Designing a minibinder against CutA

The site on the divalent-cation tolerance protein CutA, from a Gemmatimonadota bacterium, posed a problem of mixed chemistry. Its helices and loops presented many acidic side chains, interspersed with an arginine, serines, prolines and small aliphatic groups. A binder had to cover the nonpolar patches while compensating any polar groups it shielded from water.

Target sequence: MNEPNGAGFAEAGLIFVITTLADAAAGERLVHTLLDDGLIACGNLLPGMTSIYRWKGSIERADEVMVILKTRSSLADPLFSRIAELHPYEVPELVALPVAKVSHAYSAWVRQETNEVSS

Starting 70-residue binder: MVKIVNENKRRILFRVGEGIYLSVPKSKMTEEAVEERLQRLKKWYNLSEEEVEEYVKEVMEVLKEWLKSQ

Predicted complex (target, then binder):
């Protein structure tokens, strides 16, 4: 009775989506809305981030909050569309990272807490 | 073709194009509200005004049929 451990590289069917907001209140509103939509199972707010970047020829600095959203891969496009509606920035950071491996229990929980779209 | 792909008590989720989705609140399903939301997606997906106008028309047609089924 061996699980196919060689399938440790098998597609997990989950993604982490990273976006950035100006403060925790904006992040909380975004996460709550997306949870209510059934588009994510979880949102993490990581405050205390300093962003340093080039903007219109100058190096800028801002205090921001990183937001990590957890959902299934099949919801990536509807999630991106929804964030495009909600995000206050003109050109926000919005990046999806595939999950290479996840525990069965966690994967099952993410699927339980999100609403699949019909094809 | 525009179709409804999911809904909950407060919103209807449409697929309007390849990889493009639109969430419309059931509390405000007017043509003006749909257009306003699609205009926000225009910059993200580099849509033309013509494409936005066509999507608005198609969403409203699907909404009319959805309302009849309620």
């Amino acid at each position: 009775m061996n699980e196919p451990n060689g399938a440790g590289f098998a597609e997990a069917g989950l993604i982490f989506v990273i976006t950035t907001l100006a403060d925790a209140a904006a992040g909380e509103r975004l996460v709550h809305t997306l949870l209510d939509d059934g588009l994510i199972a979880c949102g993490n707010l990581l405050p205390g981030m300093t962003s340093i970047y080039r903007w219109k020829g100058s190096i800028e600095r801002a205090d921001e909050v990183m937001v990590i959203l957890k959902t299934r891969s099949s919801l990536a496009d509807p999630l991106f569309s929804r964030i495009a509606e909600l995000h206050p920035y003109e050109v926000p950071e919005l990046v999806a990272l595939p999950v290479a491996k996840v525990s069965h229990a966690y994967s099952a929980w993410v699927r339980q807490e999100t609403n699949e779209v019909s094809s | 073709m525009v179709k409804i792909v999911n809904e909950n008590k407060r919103r209807i989720l449409f697929r309007v194009g390849e990889g493009i989705y639109l969430s419309v609140p059931k509390s405000k399903m007017t043509e003006e509200a749909v257009e306003e939301r699609l205009q926000r997606l225009k910059k993200w997906y580099n849509l033309s005004e013509e494409e936005v106008e066509e999507y608005v028309k198609e969403v409203m047609e699907v909404l009319k049929e959805w309302l009849k089924s309620q």

All structures and binding outcomes here were computed predictions about the interface, untested by experiment.

In the starting model, binder K3, V5 and N6 ran along the target's tail, E116 to S119. Binder Y21 and S23 faced the target helix bearing D77, P78, S81 and R82, while a binder helix placed R37, R40, L41, W44 and Y45 around target S81, A84, E85 and P92.

Round 1 combined G19S and S23F, and computed binding went up. Binder S19 hydrogen-bonded to target D77, which the glycine had only grazed. F23 kept the serine's contact with target R82, lost a backbone hydrogen bond to E85 and reached D37 and L39, plausibly covering more nonpolar surface. Binder R11 also traded its salt bridge with target D37 for a bond to that residue's backbone and no longer sat near R82. Neither change could be credited alone, and both entered the running best.

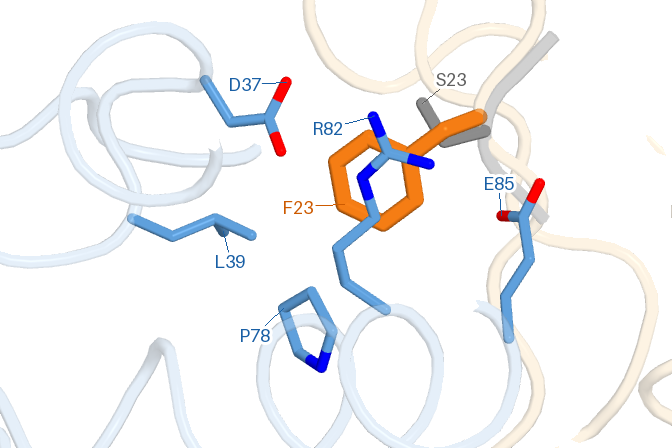
S23F among target D37, L39, P78, R82 and E85, with the old side chain gray, the new one orange and target residues blue. These views use one predicted model apiece and draw its polar contacts as dashes; the text goes by what most predictions agree on, which may be fewer bonds.

Round 2 made R11Q and R15K, and computed binding rose. On the binder's second strand, R11 had bonded to the backbone of target D37, and Q11 also hydrogen-bonded to D37. Position 15 had no lasting target contact either way. A neutral amide may have suited a spot near both an acid and target R82, although the changes were not separated. Both were kept.

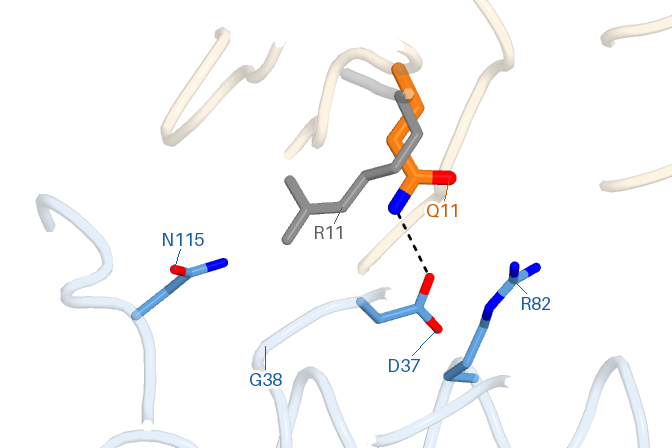
R11Q with target D37, G38, R82 and N115.

In round 3, R37V on the binder helix sent computed binding up. The arginine had formed a salt bridge with target E85 but lay close to the positive R82. Valine rested against E85 with neither charge interaction, and binder R40 stopped packing there. Relief from repulsion may have outweighed the lost ion pair. V37 was carried forward.

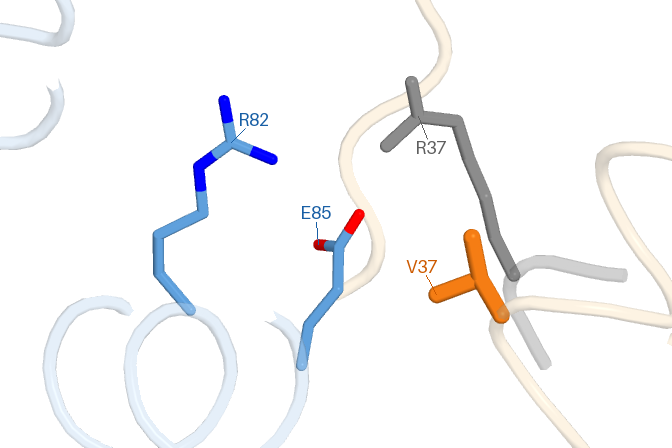
R37V beside target R82 and E85.

Round 4 tried F23H, and computed binding went down. Histidine still lay against target R82 but let go of D37 and L39, and a hydrogen bond from binder R10 to the backbone of target D36 disappeared. The smaller, more polar ring probably covered this patch less well, so F23 stayed.

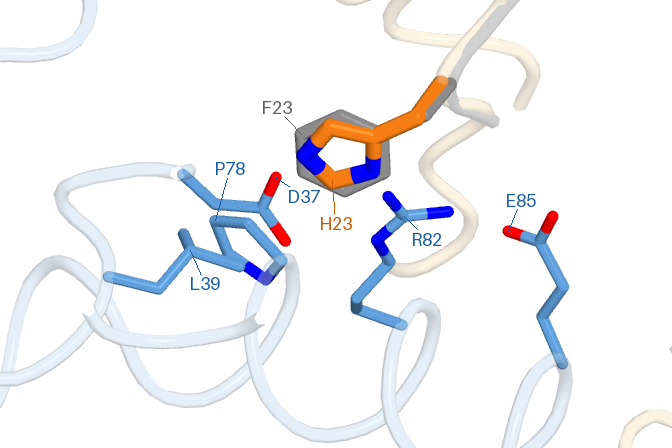
F23H among target D37, L39, P78, R82 and E85.

With K43R in round 5, computed binding held about level. On the binder helix, K43 had both leaned on target E90 and formed a salt bridge with it. Arginine kept only the packing, suggesting that this particular bridge added little. The running best retained lysine.

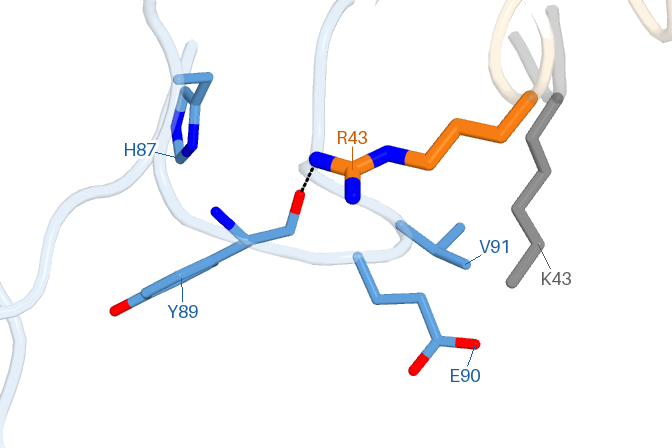
K43R near target H87, Y89, E90 and V91.

Round 6 paired Y21W with V37N, and computed binding fell sharply. Binder Y21 had lain against target D77 and P78, and V37 against E85, but the variant could not be placed reliably on the target, so its contacts were unknown. The bulkier ring, the polar amide or both could have been responsible. Neither was kept.

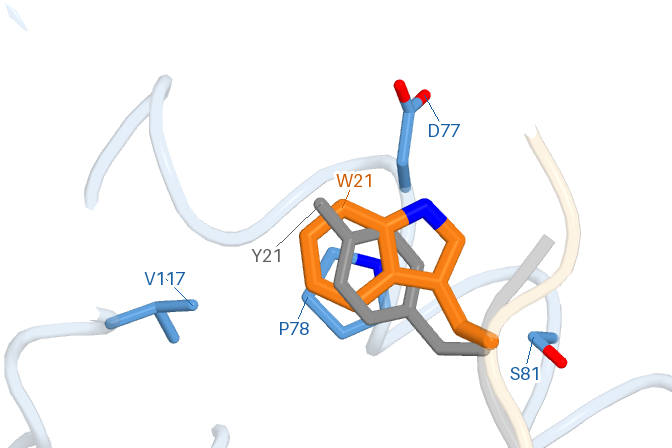
Y21W with target D77, P78, S81 and V117.

Round 7 introduced V37A, which lowered computed binding. Alanine scarcely reached target E85, and binder Y45 lost its hydrogen bond to the backbone of target S81. Since alanine was also uncharged, removing the charge seemed only part of valine's advantage, with its branched side chain supplying useful packing. V37 remained.

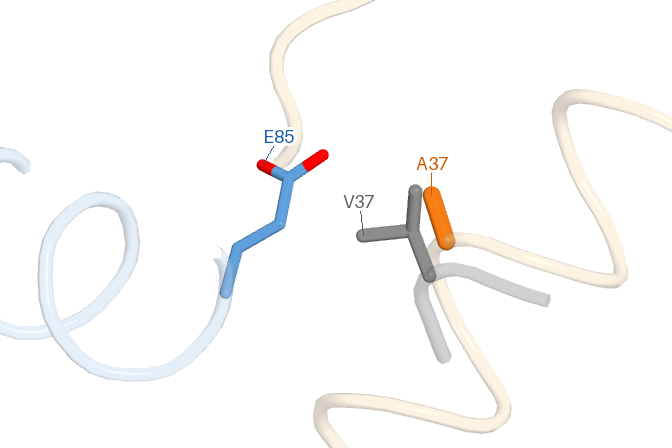
V37A next to target E85.

In round 8, F23W and K43Y together took computed binding down. Tryptophan met the same target residues as phenylalanine, D37, L39 and R82, whereas tyrosine gave up both the packing and the salt bridge with target E90. Losing E90 altogether was a plausible cause, but a poorer fit of the larger ring at 23 could not be excluded. Both were discarded.

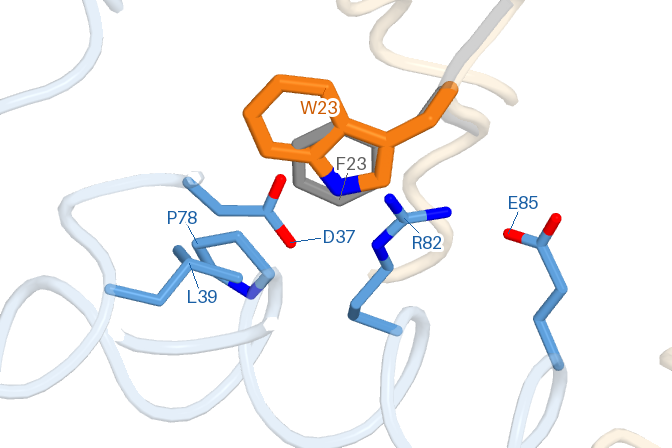
F23W among target D37, L39, P78, R82 and E85.

Round 9 made Y21S on the binder's third strand, and computed binding dropped steeply. Serine preserved the backbone hydrogen bond to target S81 and the contact with P78, but no longer covered D77. New packing of binder L13 against P78 did not compensate. The tyrosine ring itself therefore appeared important, and it stayed.

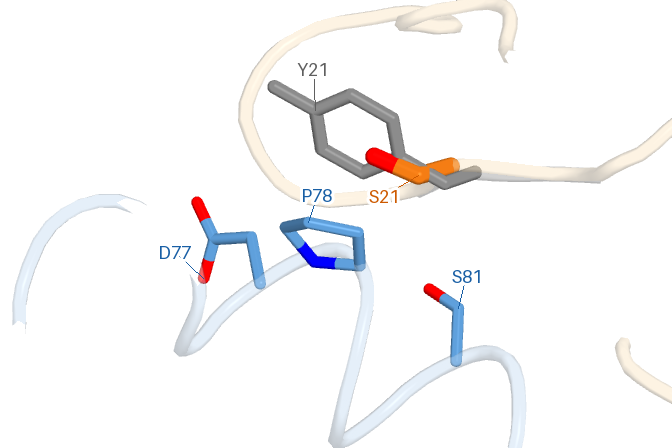
Y21S beside target D77, P78 and S81.

After Q11H in round 10, computed binding went down. In the running best, binder Q11 hydrogen-bonded to both target D37 and R82, while histidine only brushed them. Glutamine's flexible amide can donate to an acid and accept from an arginine, a geometry the ring apparently could not reproduce. Q11 was retained.

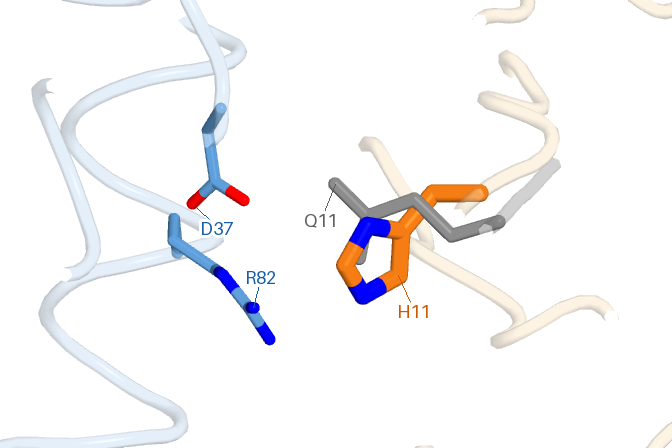
Q11H with target D37 and R82.

Round 11 tested I20N, and computed binding went down by a wide margin. Both versions of this binder loop residue made only glancing contact with target S81, so the interface offered no explanation. Isoleucine may have supported the binder's own fold next to Y21. The change was dropped.

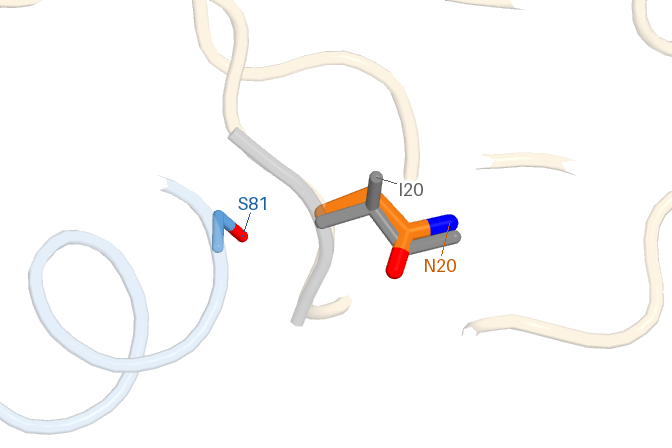
I20N near target S81.

Round 12 brought V5I on the binder's first strand, and computed binding declined. Valine had nestled against target V117 and S118, with its backbone hydrogen-bonded to S118. Isoleucine hardly met either residue, and binder Y45 lost its bond to the backbone of target S81. One extra methylene may have disturbed the close pairing with the tail, so V5 stayed.

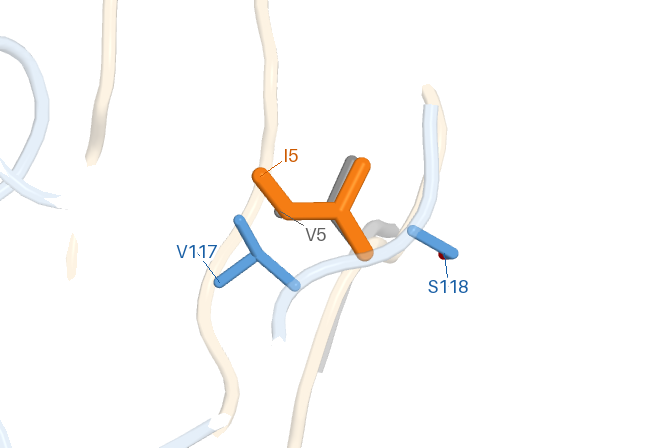
V5I alongside target V117 and S118.

Round 13 combined S19K and W44R, and computed binding fell. K19 rested on target D77, which S19 by then only skimmed. R44 kept the tryptophan's contacts with target A84 and P92, lost L94, and hydrogen-bonded to the backbones of A84, H87 and Y89. Binder R40 lost its bond to the backbone of target E85. The new bonds may not have repaid the cost of shielding a charge from water, though either change could have been at fault. Neither was kept.

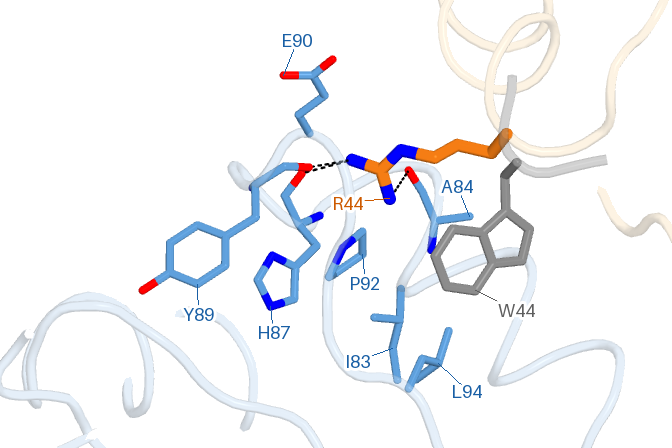
W44R among target A84, H87, Y89, P92 and L94.

In round 14, G17S raised computed binding. This binder loop position had no persistent target contact before or after, leaving the gain unexplained by the interface. Serine allows fewer backbone conformations than glycine and may have steadied the loop. S17 joined the running best.

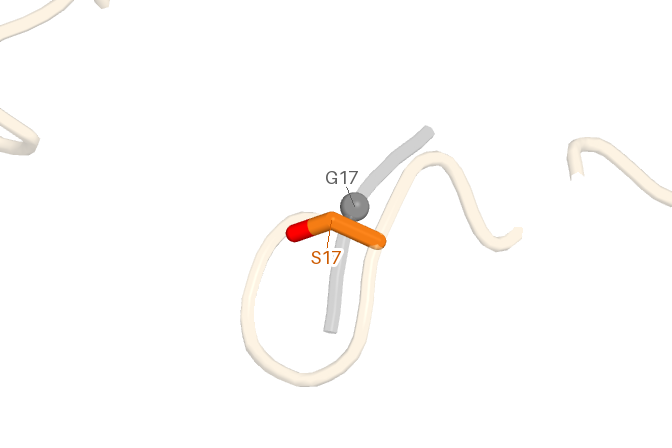
G17S, with no target residue near enough to be drawn.

Round 15 tried N6D, and computed binding was essentially unchanged. Asparagine and aspartate alike sat at the fringe of target N115 and E116, and binder L13 gained contact with target V117. So loose a position seemed able to tolerate the charge. The running best kept N6.

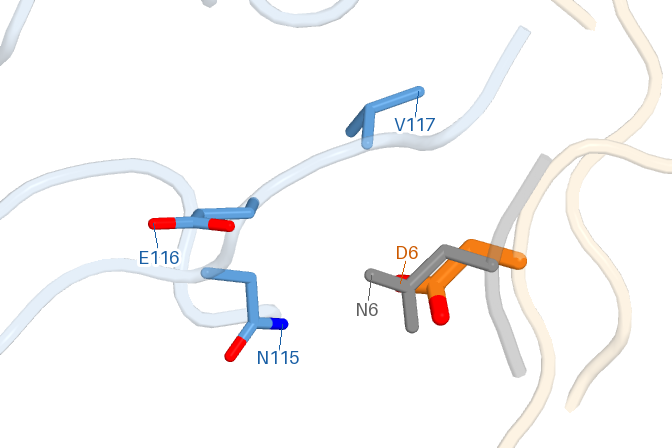
N6D near target N115, E116 and V117.

Round 16 made W44V on the binder helix, and computed binding went up. Tryptophan had spanned target A84, P92 and L94, while valine packed against A84 alone, so the contacts did not account for the gain. A compact nonpolar group may have let the helix seat more easily. V44 was carried forward.

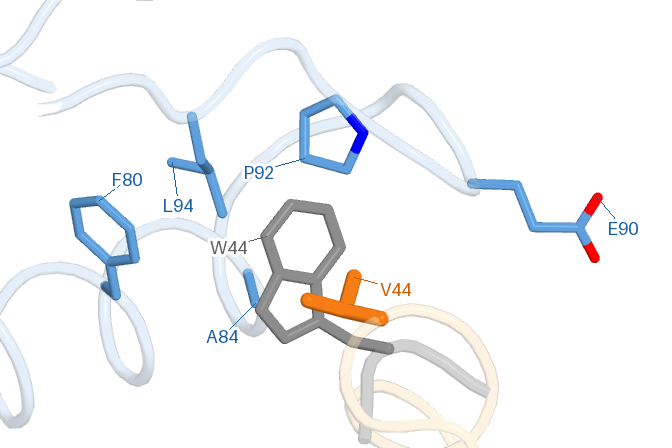
W44V among target F80, A84, E90, P92 and L94.

Round 17 paired S19G with V37K, and computed binding went down. Glycine, like serine, only grazed target D77 and S81. Lysine formed a salt bridge with target E85 but returned a positive charge to the vicinity of R82. Binder F23 lost contact with target D37, while binder V44 picked up P92. The result fitted the repulsion inferred in round 3, although G19 may also have contributed. Both changes were rejected.

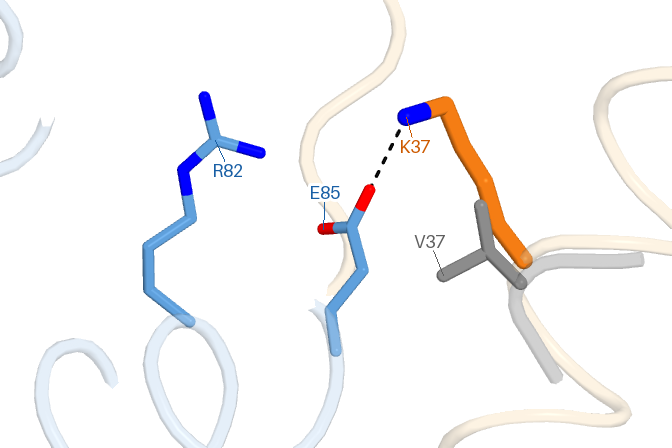
V37K beside target R82 and E85.

The overall best was the design from round 16, carrying R11Q, R15K, G17S, G19S, S23F, R37V and W44V. Its computed binding was far above that of the start, and its interface was predicted with confidence.

Final sequence: MVKIVNENKRQILFKVSESIYLFVPKSKMTEEAVEEVLQRLKKVYNLSEEEVEEYVKEVMEVLKEWLKSQ

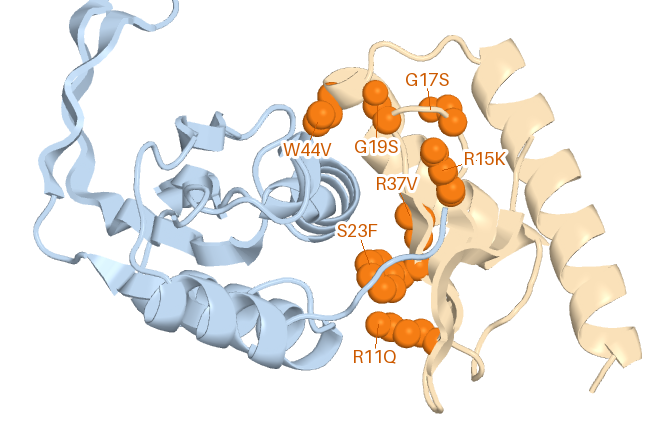
The whole final complex, with the target pale blue, the binder pale orange and side chains that differ from the start as orange spheres.

Taken together, the predictions favored a binder with tyrosine at 21 over target D77 and P78, phenylalanine at 23 across D37, L39 and R82, and a neutral glutamine at 11 linking D37 and R82. They preferred valine at binder positions 5, 37 and 44, against the target's tail, E85 and A84 respectively. Lysine or arginine served at 43 beside target E90. Binder K3, R40 and Y45 supplied hydrogen bonds and L41 added packing, though none was varied. In the binder's loops, isoleucine at 20 and serine at 17 were favored despite little or no target contact.

The predictions argued against a positive charge at 37 near target R82, even with a salt bridge on offer, and against shrinking the side chains at 21, 23 or 37, enlarging V5, or putting asparagine at 20. Tryptophan at 21 or 23 and arginine at 44 also appeared in designs with lower computed binding, though only alongside other changes.